# Tuning a minibinder against a bacterial response regulator

The target is a bacterial response regulator, or possibly one domain of it.

Target sequence: MKKVLIIEDEKDIAEIIKMSLELEGFKIETALNGFEGLEKIESFGPDIIVLDIIMEGMDGMTMKKRMKKDIPVIVASACDKATRTKIESEIKVNSWLEKPFEIDELVNEVKLLTGGK

Starting binder: SEKENRLRQKLKPLLNLVQPVVQAKRQIRVNPGMDGGIRRALEKMIAEKSVMIVETVIEIIEIMNE

Modelled complex:
């Protein structure tokens, strides 16, 4: 069972994403900020991370920089193109979902990056 | 399962309702000088979608309790 860590400061959005991914057979934990995210990277051991970088902009960048494992990251963001280009120049992003996104888009990216089936 | 499919069919529109409401609330909060017409339009959208959110959440809870 693949493990997904959701880092999202909006609790209602995090819960909807969690429930949707649980229906697809994933094990889910959520974190409200980058600091909690770093703790859960170690304690939960996720196979993939869904990161809302705009609300955790500096913390999300710092979190990714501090990660010692090469865990795939899907960034969910409402930022403009210039900000996206800057972020992608500073950290490795495996997939980018522009907010507002459809839950099917997220589910498909998680499946693709954790094994393709 | 059919129960899981019914839940998927409710969670998808729920996310579509919640995302714009969250964004609109944030825009109002960070822009206290926002144009009154724009602010009123956002508040109307929040109110309308909030009703739909509650209705959808009730449906999800009912499905989960079957």
């Amino acid at each position: 069972m693949k493990k997904v860590l959701i880092i999202e400061d909006e609790k209602d959005i995090a819960e909807i994403i969690k429930m949707s991914l649980e229906l697809e057979g994933f094990k889910i934990e959520t974190a409200l900020n980058g600091f909690e995210g770093l703790e859960k990277i170690e304690s939960f051991g996720p196979d993939i991370i869904v990161l809302d970088i705009i609300m955790e902009g500096m913390d999300g960048m710092t979190m990714k920089k501090r990660m010692k494992k090469d865990i795939p990251v899907i960034v969910a963001s409402a930022c403009d193109k210039a900000t996206r280009t800057k972020i992608e120049s500073e950290i490795k992003v495996n997939s980018w979902l522009e907010k507002p996104f459809e839950i099917d888009e997220l589910v498909n990216e998680v499946k693709l990056l954790t094994g393709g089936k | 399962s059919e129960k899981e499919n019914r839940l998927r069919q409710k969670l998808k529109p729920l996310l579509n309702l919640v995302q714009p409401v969250v964004q609109a609330k944030r825009q109002i909060r960070v822009n206290p000088g926002m144009d009154g017409g724009i602010r009123r339009a956002l508040e109307k959208m929040i109110a309308e979608k909030s009703v739909m959110i509650v209705e959808t959440v009730i449906e999800i809870i009912e499905i989960m309790n079957e």

Nothing here rests on measured binding: every structure and every effect is a prediction.

## The first helix and the helix beside it

The first candidate, L7E, gives a predicted loss. Binder L7 lies against target L23, and glutamate still reaches that residue, but a charged group is probably a poor partner for a leucine.

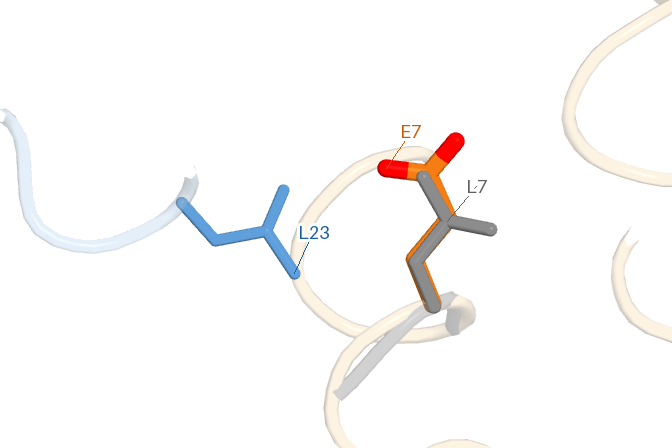
L7E beside target L23, with the old side chain in gray, the new one in orange and target residues in blue. These views use one predicted model apiece and draw its polar contacts as dashes; the text follows the consensus of the predictions, so the two can differ.

L14M is predicted to weaken binding. Either side chain rests on target I16, but binder R8 stops packing against target L23, and binder N16 loses its hydrogen bond to target E102. The more flexible methionine may seat the helix differently.

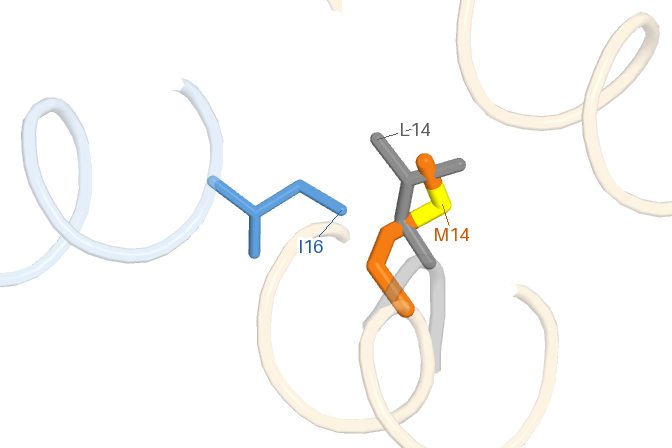
L14M next to target I16.

With L42K, the result is a predicted gain, and this candidate becomes the parent sequence. Position 42, on the binder's second helix, has no lasting target contact before or after. A salt bridge appears between binder R29 and target E56, though any effect of the lysine on it is presumably indirect.

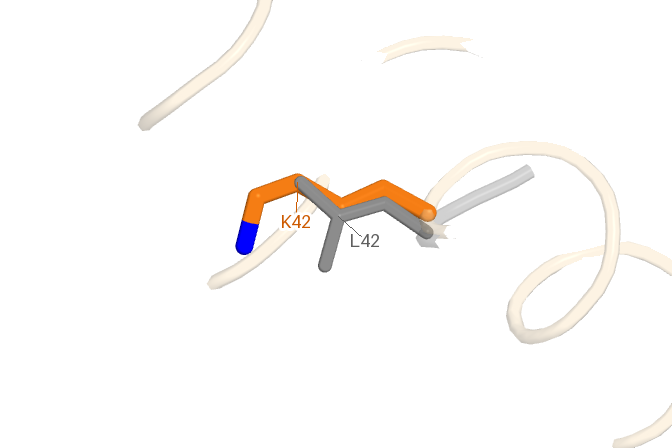
L42K, with no target residue near enough to draw.

## Along the target's hydrophobic face

R8G/Q19L is expected to reduce affinity sharply. Binder R8 lies against target L23, hydrogen-bonds to its backbone and forms a salt bridge with target E24, and glycine gives up all of this. Binder Q19 rests on target P100 and hydrogen-bonds to the backbone of target F101. Leucine instead meets target I16, I17, F101 and I103, with the binder docked differently. Either change could be responsible.

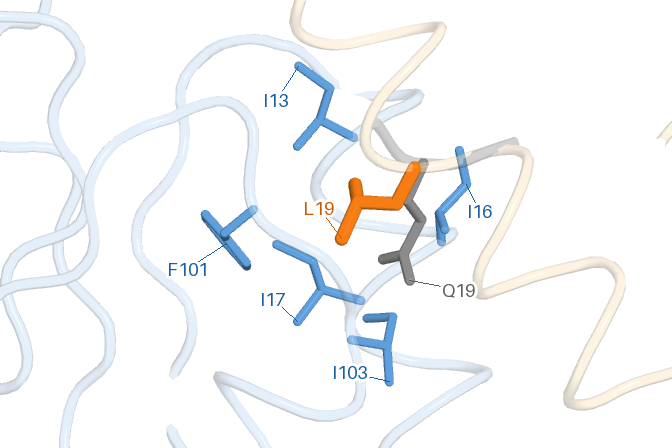
Q19L among target I13, I16, I17, F101 and I103, with the old binder overlaid on the new pose.

L15M/Q19M is predicted to be harmful. In the parent sequence, L15 touches target I16, F101 and I103, and methionine adds target I13 and I17. At binder position 19, methionine spreads over target I13, K99, P100 and F101 without the backbone hydrogen bond. The bond from binder N16 to target E102 also goes, so wider packing apparently fails to repay the lost polar contacts.

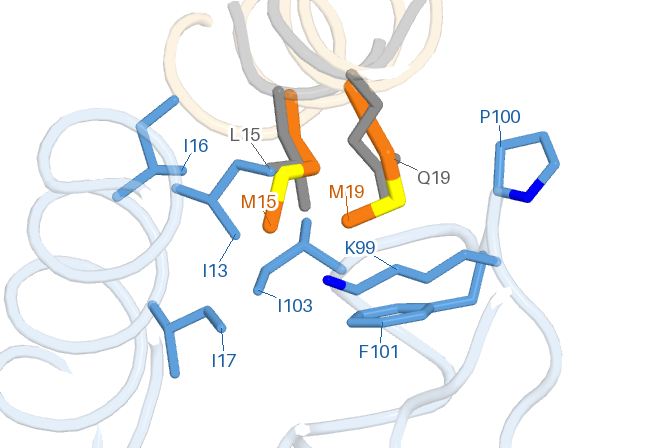
L15M/Q19M with target I13, I16, I17, K99, P100, F101 and I103.

L7F brings a large predicted loss. Phenylalanine contacts target L23 just as leucine does, so the contacts do not explain the drop. Taken with L7E, it suggests that shape matters here as well as hydrophobicity.

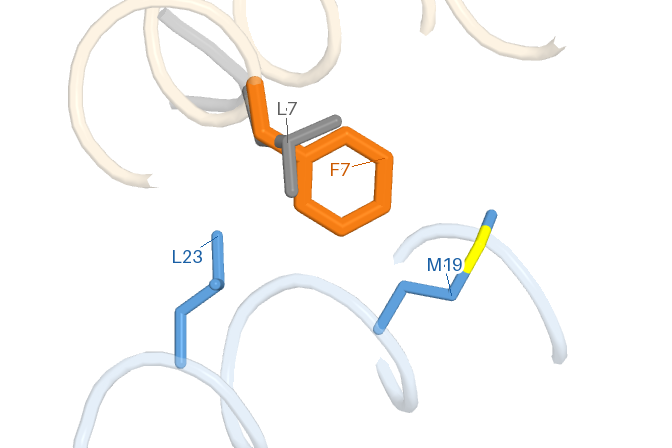
L7F near target M19 and L23.

R8N/L15M is predicted to weaken binding. Asparagine still touches target L23 but makes neither the backbone hydrogen bond nor the salt bridge to target E24. Methionine again extends to target I13 and I17. Elsewhere, binder K12 gains packing against target D104, while binder R29 parts from target E56. Losing the charge at binder position 8 is a plausible cause, though the pairing leaves that open.

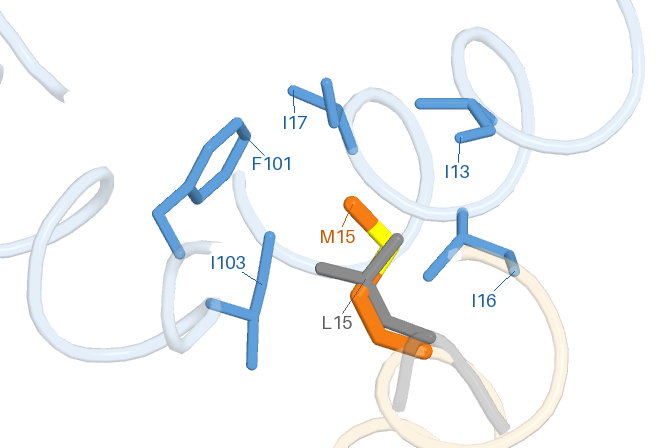
L15M surrounded by target I13, I16, I17, F101 and I103.

For R8F, the outcome is a predicted loss. The ring keeps contact with target L23 and reaches target I103 and V107, but it cannot supply arginine's hydrogen bond or salt bridge. The bridge from binder R29 to target E56 is also absent. Polar pairing seems worth more here than added nonpolar surface.

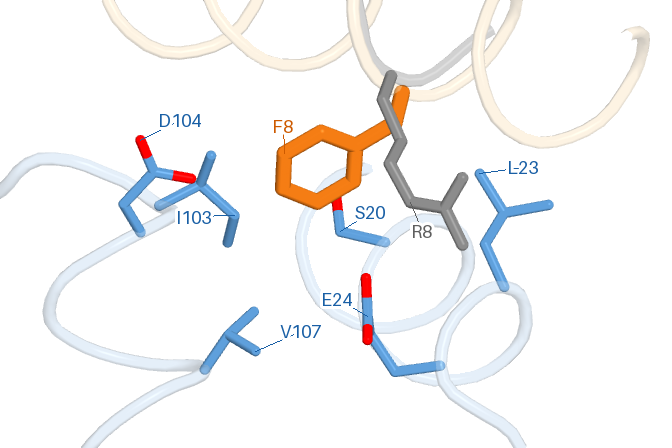
R8F with target S20, L23, E24, I103, D104 and V107.

Q19W is predicted to be very harmful. Tryptophan retains a hydrogen bond to the target F101 backbone and contacts target I13, I16, I17 and F101 through I103, but the binder shifts. Binder L15 picks up target M19 and S20, and binder R26 pairs with target E8. Meanwhile, binder E4 and L7 leave target L23, and binder R8 loses its bridge to target E24. Making room for the bulky ring appears to pull the start of the helix out of place.

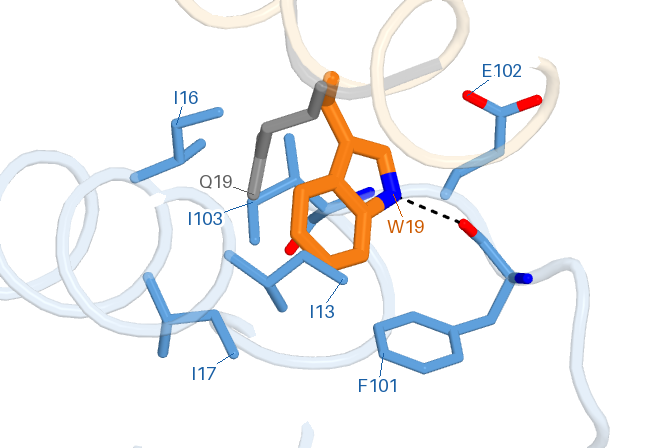
Q19W against target I13, I16, I17, F101, E102 and I103, with the old binder superimposed on the new pose.

A large predicted loss follows from L11A. Binder L11 sits on target M19, whereas alanine only grazes target I16, M19 and S20. Binder I60 gains contact with target M19, and the bridge from binder R29 to target E56 disappears. A methyl group probably leaves this part of the interface underfilled.

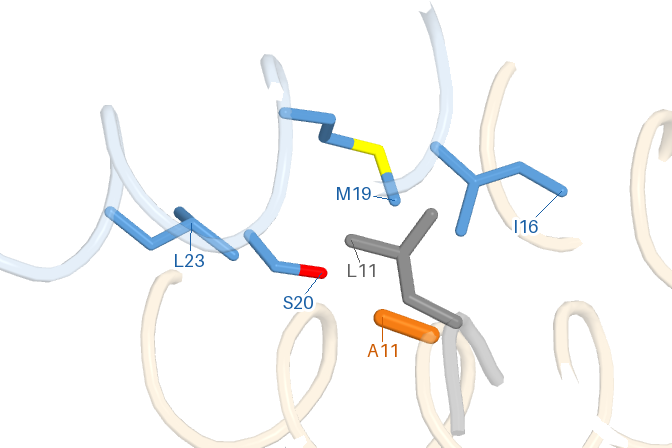
L11A facing target I16, M19, S20 and L23.

## Around the rim of the interface

Q23M/M64Q is expected to enhance affinity, and both changes join L42K in the parent sequence. Binder Q23 has no stable partner on the target, but methionine lies against target K99 and P100. On the second helix, glutamine at position 64 just brushes target M19, where the old methionine makes no consistent contact. The bridge from binder R29 to target E56 is lost, so it seems dispensable. Covering the proline ring and the lysine's hydrocarbon stem is a reasonable explanation for the gain, but neither change is tested alone.

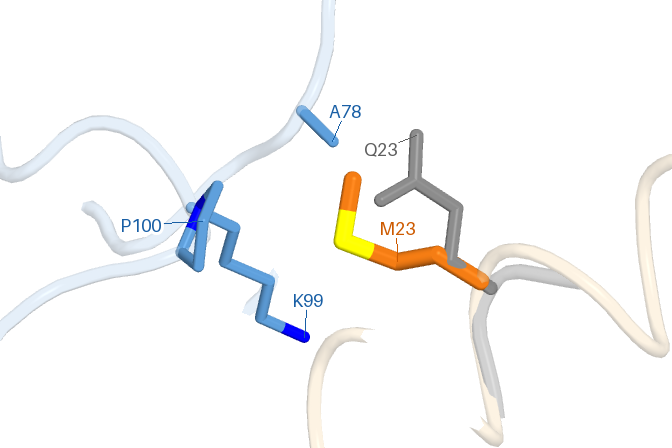
Q23M beside target A78, K99 and P100.

P13R is predicted to strengthen binding and is carried forward too. Neither residue holds a contact with the target, so the interface offers no direct explanation. Proline lacks the backbone NH needed for helical hydrogen bonding, and replacing it may steady the helix that carries the binding residues.

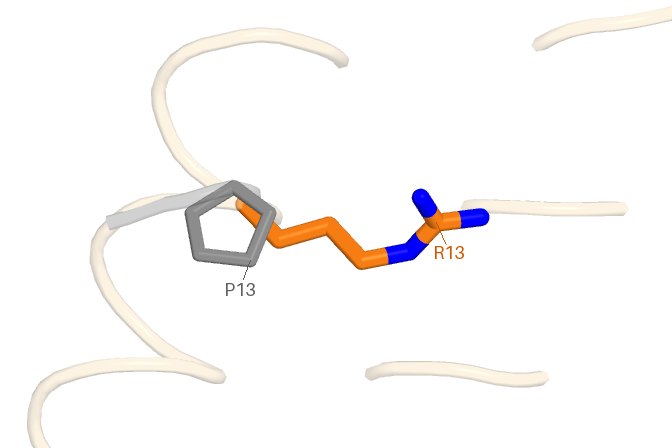
P13R, with no target residue within drawing distance.

## The central contacts and their polar neighbours

R8K is predicted to be harmless, with no clear benefit, so the parent sequence keeps arginine. Lysine preserves the packing against target L23 and the salt bridge to target E24. The hydrogen bond to the target L23 backbone goes, as does the contact of binder L15 with target F101. Set beside the uncharged replacements, this points to positive charge as the main need at binder position 8.

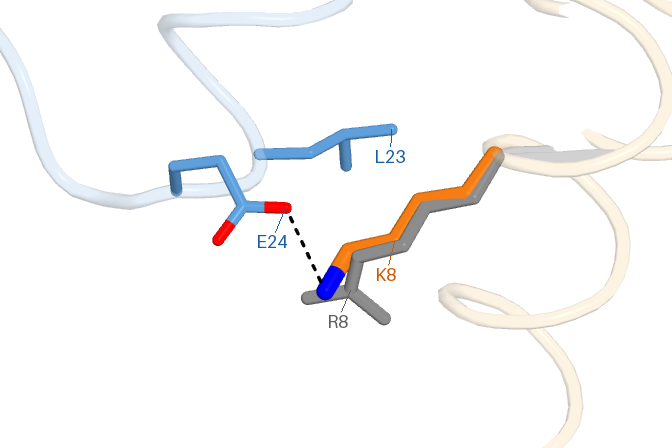
R8K alongside target L23 and E24.

L11Q is expected to reduce affinity greatly. Glutamine still lies against target M19, but binder R8 loses its hydrogen bond to the target L23 backbone. Since R8K tolerates losing that bond, the likelier cost is placing a polar amide in a hydrophobic contact.

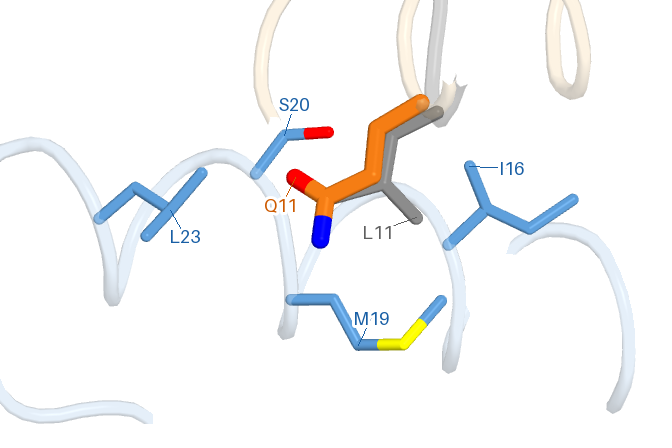
L11Q opposite target I16, M19, S20 and L23.

L11F/K12F comes out as a large predicted loss. The ring at binder position 11 extends beyond target M19 to S20 and L23. Binder K12 lies along target I103 and forms a salt bridge with target D104, while its replacement touches target E102 through D104 with no charge to offer. Binder N16 also loses its bond to target E102. Crowding at position 11 or a nonpolar ring between acidic residues could each contribute.

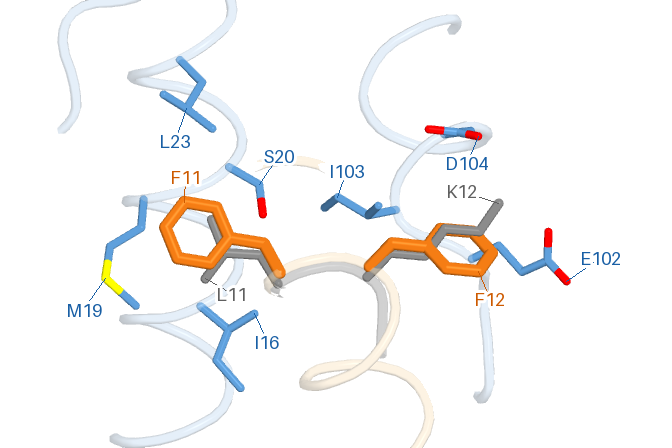
L11F/K12F with target I16, M19, S20, L23, E102, I103 and D104.

On its own, Q19L is predicted to weaken binding severely. Leucine contacts target I13, K99, P100 and F101, and binder K12 adds packing against target D104, yet the hydrogen bond to the target F101 backbone is gone. Covering a backbone polar group without giving it a partner is generally costly. Because tryptophan keeps such a bond and still fares badly, glutamine seems to suit this site in both size and hydrogen bonding.

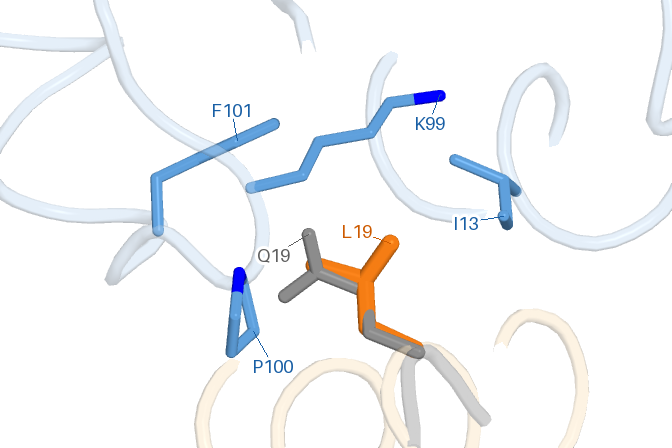
Q19L near target I13, K99, P100 and F101.

L15F/R26K leaves predicted binding about level, and the parent sequence stays as it is. Phenylalanine keeps target I16, F101 and I103 and adds target I13 and I17, while binder V18 also reaches target I13. Lysine maintains the salt bridge that binder R26 makes with target D9. Both changes preserve the local chemistry, which may be why the pair is tolerated.

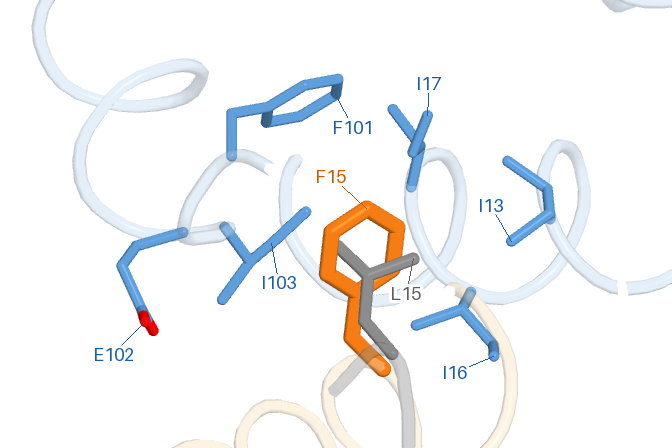
L15F among target I13, I16, I17, F101, E102 and I103.

## The interface as a whole

The best design carries P13R/Q23M/L42K/M64Q. It shows a large predicted gain over the start, and its interface is modelled with confidence.

Final binder: SEKENRLRQKLKRLLNLVQPVVMAKRQIRVNPGMDGGIRRAKEKMIAEKSVMIVETVIEIIEIQNE

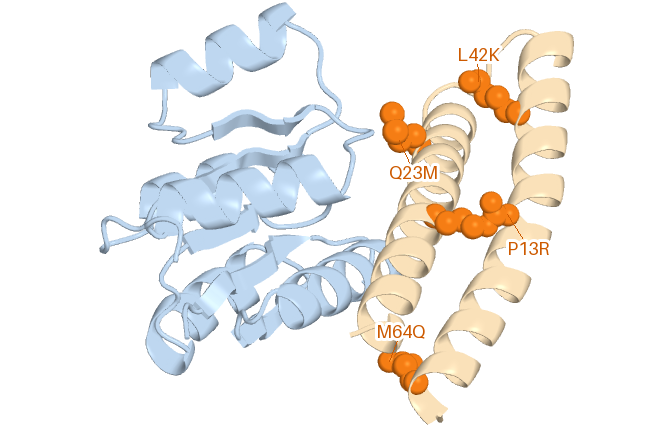
The final complex, with the target in pale blue, the binder in pale orange and side chains that differ from the start as orange spheres.

The predictions favor a first helix that lays a hydrophobic stripe along the target: binder L7 on target L23, binder L11 on target M19, binder L14 and V18 on target I16, and binder V22 on target E10 and I13. Leucine fares best among the residues tried at binder positions 7, 11 and 14. Binder L15 spans target I16, F101 and I103, where phenylalanine also appears acceptable, at least alongside R26K.

Around that stripe, they favor positive side chains at binder positions 8, 12 and 26, facing target E24, D104 and D9 respectively. Binder Q19 hydrogen-bonds to the target F101 backbone, and binder N16 to target E102. Methionine at binder position 23, over target K99 and P100, is predicted to be helpful together with M64Q, as are P13R and L42K away from direct contact.

The predictions argue against a small or polar residue at binder position 11, an acidic or aromatic one at 7, and removing the charge at 8. They also discourage trading binder Q19 for a hydrophobic side chain, even one that touches more of the target.